Client: The target is human ENPP4: LPPKLLLVSFDGFRADYLKNYEFPHLQNFIKEGVLVEHVKNVFITKTFPNHYSIVTGLYEESHGIVANSMYDAVTKKHFSDSNDKDPFWWNEAVPIWVTNQLQENRSSAAAMWPGTDVPIHDTISSYFMNYNSSVSFEERLNNITMWLNNSNPPVTFATLYWEEPDASGHKYGPEDKENMSRVLKKIDDLIGDLVQRLKMLGLWENLNVIITSDHGMTQCSQDRLINLDSCIDHSYYTLIDLSPVAAILPKINRTEVYNKLKNCSPHMNVYLKEDIPNRFYYQHNDRIQPIILVADEGWTIVLNESSQKLGDHGYDNSLPSMHPFLAAHGPAFHKGYKHSTINIVDIYPMMCHILGLKPHPNNGTFGHTKCLLVDQWCI

The starting nanobody, numbered sequentially like the target, is: EVQLVESGGGVVQPGRSLRLSCAASGFTFDDYAMHWVRQAPGKGLEWIGNIYHSGSTFYNPSLKSLVTISRDDSTNTLYLQMNSLRAEDTAIYYCARGYTVYFRSGDYETKFDYWGKGTLVTVSS

Consultant: All structures and binding outcomes here are predictions, with no experiments behind them.

Client: Does Y102W with D107E leave binding increased, decreased or unchanged?

Consultant: Decreased, by prediction. Neither this CDR3 variant nor the starting design has a reliable pose, so contacts cannot explain it. The start remains our reference, the best design so far.

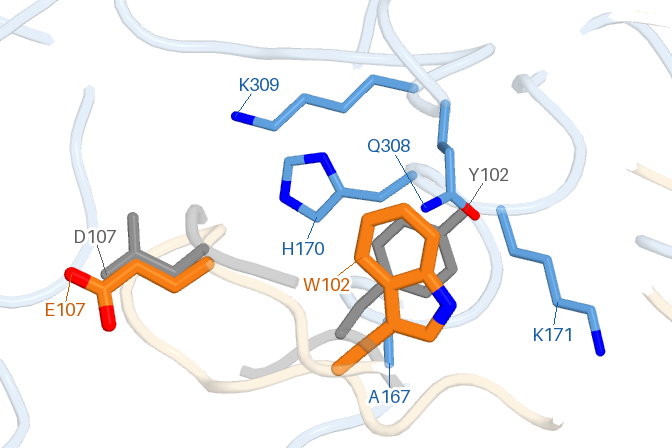
Y102W and D107E, old side chains gray and new orange, with target Ala167, His170, Lys171, Gln308 and Lys309 in blue. Dashes in these pictures mark polar contacts in a single prediction; some don't hold up in repeat predictions, and the text doesn't count them.

Client: Is the interaction likely to be reinforced by D107E with E109K?

Consultant: No, it is predicted to be undermined. Lengthening one CDR3 acid and reversing another's charge still leaves the binder's placement uncertain.

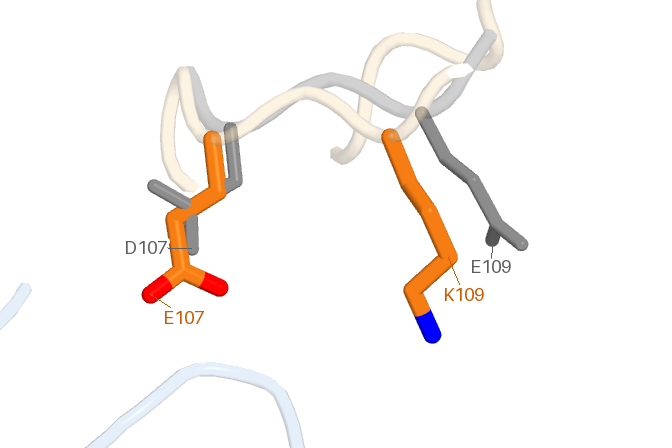
D107E and E109K, with no target residue close enough to draw.

Client: I'm considering ordering F103L with E109Q. Does it bind better or worse than the reference?

Consultant: Worse; predicted binding drops. Again, there is no trustworthy pose to interpret.

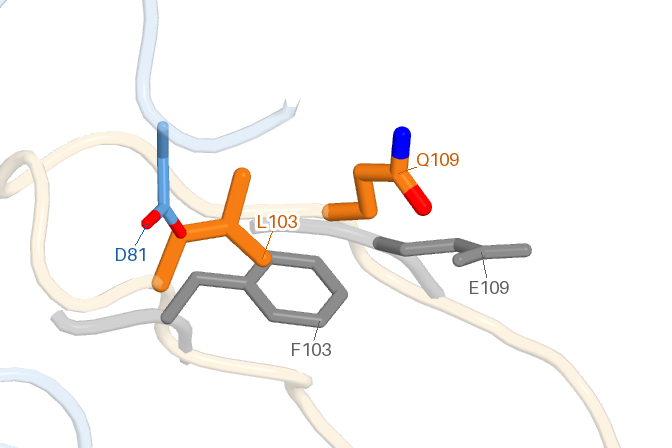
F103L and E109Q, with target Asp81.

Client: Might A33T, H53E, Y102W and D107R together make a weaker binder?

Consultant: Not weaker; far stronger in the prediction, and this becomes the reference. A defined pose appears. In CDR2, Glu53 forms a salt bridge with target Lys171 and a hydrogen bond with target Tyr172. In CDR3, Trp102 lies against the target's Ala167, His170, Lys171 and Lys309, while Arg107 pairs with target Asp81. CDR1's Thr33 only grazes target Lys171. Complementary charges and a broad aromatic ring plausibly help, but no single swap can take the credit.

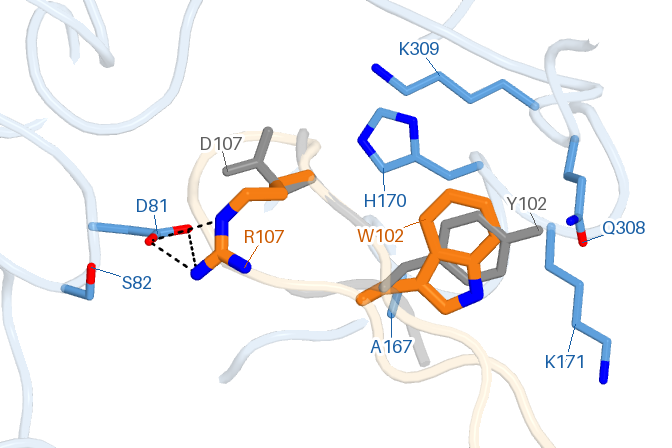
Y102W and D107R, with target residues including Asp81, His170, Lys171 and Lys309.

Client: How would you classify the effect of R107E?

Consultant: Predicted binding is decreased. The binder loses Arg107's salt bridge to target Asp81, and Glu107 merely brushes target Lys309. Binder Arg104 picks up Asp81, but its neighbours Ser105 and Tyr108 lose hydrogen bonds. An acid probably sits poorly near the target's aspartate.

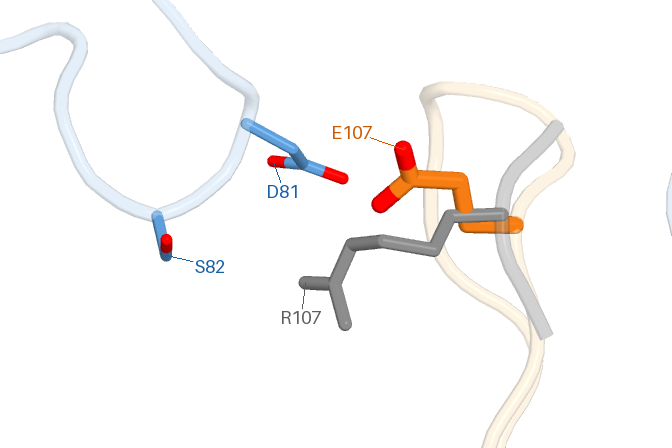
R107E, with target Asp81 and Ser82.

Client: Are V101T and K111E likely to reinforce the interaction?

Consultant: No, they are predicted to undermine it severely. Neither original CDR3 residue holds a steady target contact, yet the pose becomes unreliable. An effect on loop shape or charge is possible, but the contacts don't say.

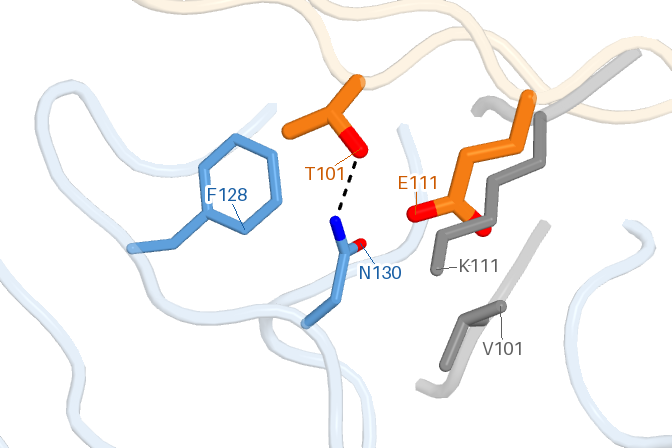
V101T and K111E, the old binder overlaid on the new pose, with target Phe128 and Asn130.

Client: If I order T33E with R104N, should I expect better or worse binding?

Consultant: Worse; computed binding drops. Binder Glu33 gains a salt bridge to target Lys171. Asn104 keeps the arginine's backbone hydrogen bond to target Thr47 and its packing against target Phe48, Tyr131 and Tyr161, but loses the salt bridge to target Asp84. That loss may outweigh the gain, though neither swap is tested alone.

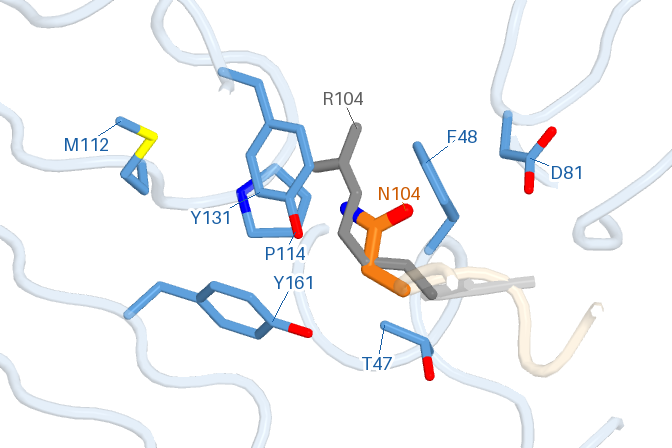
R104N, with target residues including Thr47, Phe48, Tyr131 and Tyr161.

Client: I wonder whether F103L with T110I weakens the binder.

Consultant: It is predicted to be stronger, in fact, and both swaps join the reference. In CDR3, Ile110 rests against target Gln308, which threonine hardly reaches. Leu103 makes less contact with target Asp81 than phenylalanine does, and binder Arg107 loses its salt bridge there. The bulkier isoleucine's packing may compensate, but its contribution isn't isolated.

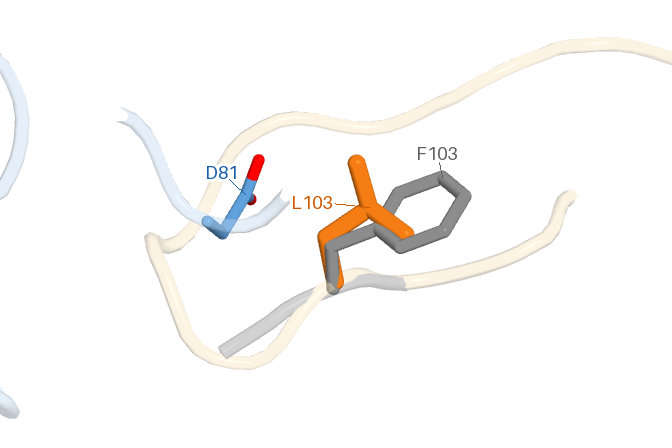
F103L, with target Asp81.

Client: Classify T57K: is binding increased, decreased or unchanged?

Consultant: Decreased, as modelled. Either residue at this CDR2 position only skims target Gln222. Binder Ser105 gains a backbone hydrogen bond to target Asp81, and Arg107 regains its salt bridge, so the contacts don't explain the decline.

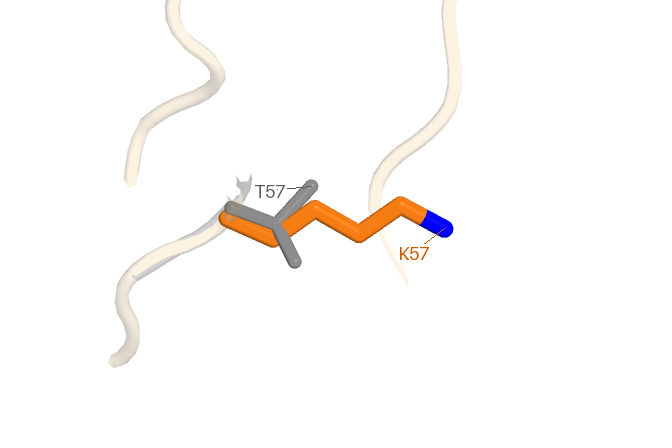
T57K, with no target residue within drawing range.

Client: Is S54T likely to reinforce the interaction?

Consultant: No, predicted binding is left about as is, and the reference stands. Serine and threonine both sit against target Tyr172 from CDR2. Additions elsewhere, including a backbone hydrogen bond from binder Tyr59 to target Ser306, bring no clear benefit.

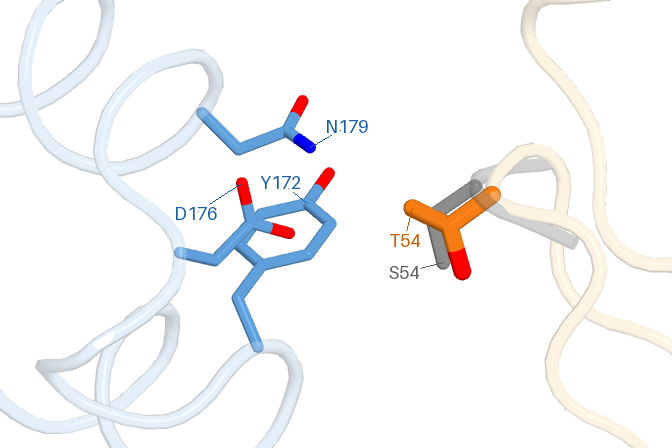
S54T, with target Tyr172, Asp176 and Asn179.

Client: What about ordering S54T and T57K together: better or worse?

Consultant: Better; predicted binding improves, making this the reference. Binder Thr54 still lies against target Tyr172, and Lys57 still scarcely meets target Gln222. The salt bridge from binder Arg107 to target Asp81 returns, but it also does with T57K alone, so it cannot account for the gain. A neutral swap and a harmful one can evidently combine favorably.

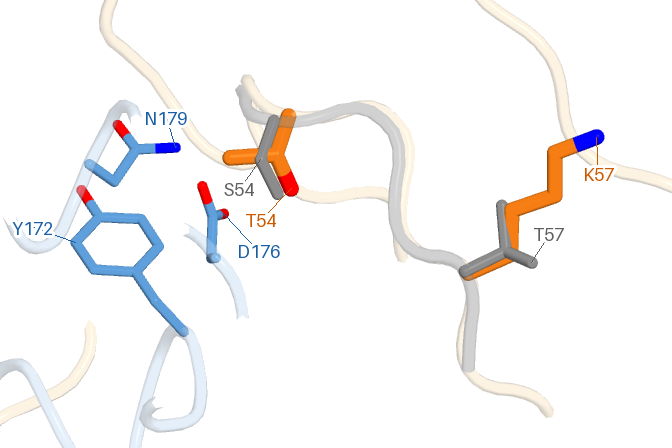
S54T and T57K, with target Tyr172, Asp176 and Asn179.

Client: Could you tell me whether T33W with I110Q makes a weaker binder?

Consultant: Yes, a far weaker one, by prediction. Trp33 presses against target Lys171, and Gln110 trades packing on target Gln308 for a hydrogen bond. Meanwhile, binder Tyr52 loses its packing against Lys171, binder Phe58 leaves target Ser307, and framework Trp47 shifts from target Ser306 to Gln308. The large new tryptophan may displace its neighbours, though losing isoleucine could also matter.

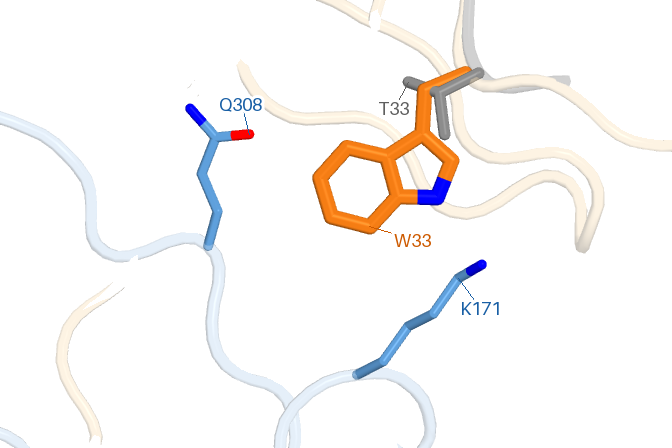
T33W, with target Lys171 and Gln308.

Client: How do you classify E53Q with F58Q?

Consultant: Predicted binding is greatly decreased, and no dependable pose remains. These CDR2 swaps remove the charge that pairs with target Lys171 and the ring that covers target Gln222, Ser307, Gln308 and Leu310. Glutamine presumably replaces neither well, but either loss could dominate.

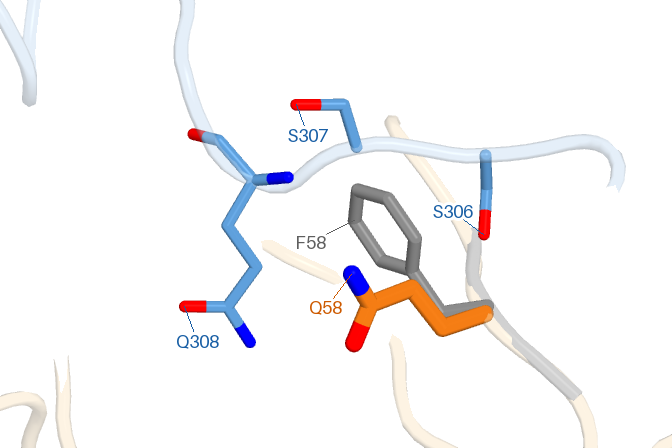
F58Q, the old binder overlaid on the new pose, with target Ser306, Ser307 and Gln308.

Client: Would Y99E, E109Q and K111E reinforce the interaction?

Consultant: No, it is predicted to stay about the same, so the reference is kept. None of these CDR3 positions contacts the target consistently, before or after. Binder Arg107 exchanges its salt bridge for a hydrogen bond to target Ser69. Since K111E is tolerated here, its earlier failure with V101T may reflect the valine's loss or that particular combination.

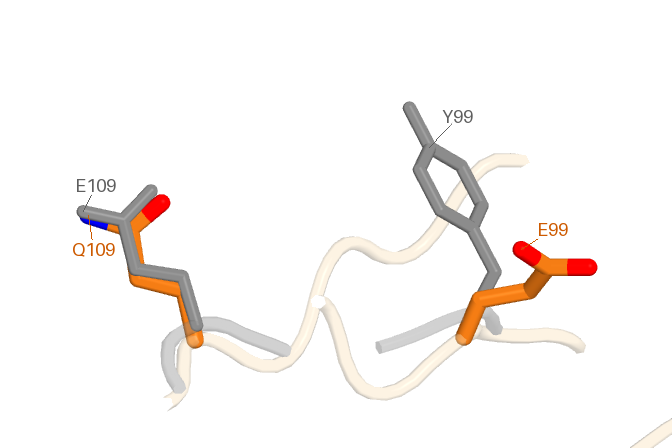
Y99E and E109Q, with no target residue near enough to show.

Client: Which design is best overall?

Consultant: The one carrying A33T, H53E, S54T, T57K, Y102W, F103L, D107R and T110I. It has a confidently modelled interface and far better predicted binding than the start: EVQLVESGGGVVQPGRSLRLSCAASGFTFDDYTMHWVRQAPGKGLEWIGNIYETGSKFYNPSLKSLVTISRDDSTNTLYLQMNSLRAEDTAIYYCARGYTVWLRSGRYEIKFDYWGKGTLVTVSS

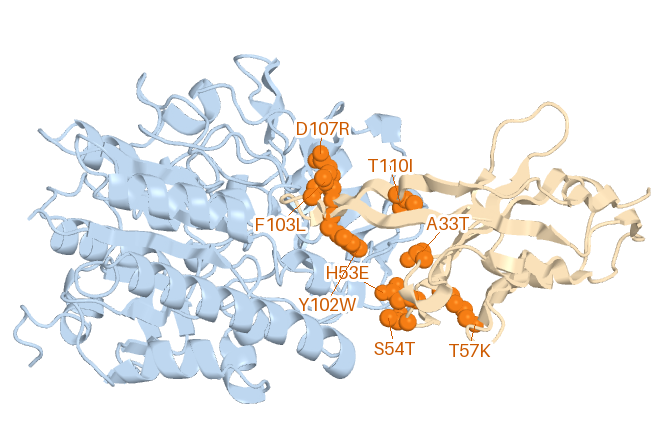
The final complex, target pale blue and binder pale orange, with side chains that differ from the start as orange spheres.

Client: What does this target want from a binder?

Consultant: The predictions favor matched charges: an acid at binder position 53 for target Lys171, and arginines at 104 and 107 for target Asp84 and Asp81. Of these, only position 107 is tested alone. They also favor aromatics, with binder Trp102 against target His170 and Lys171, and binder Phe58 and Tyr108 along the target loop around Gln308. Hydrophobic Ile110 meets that same loop and is favored together with Leu103, while Thr54 and Lys57 help only as a pair.

On the binder, the predictions argue against an acid at 107 and, from combined swaps only, against a bulky residue at 33 or polar replacements for Phe58, Val101 and Ile110. An added salt bridge or hydrogen bond does not by itself ensure better predicted binding.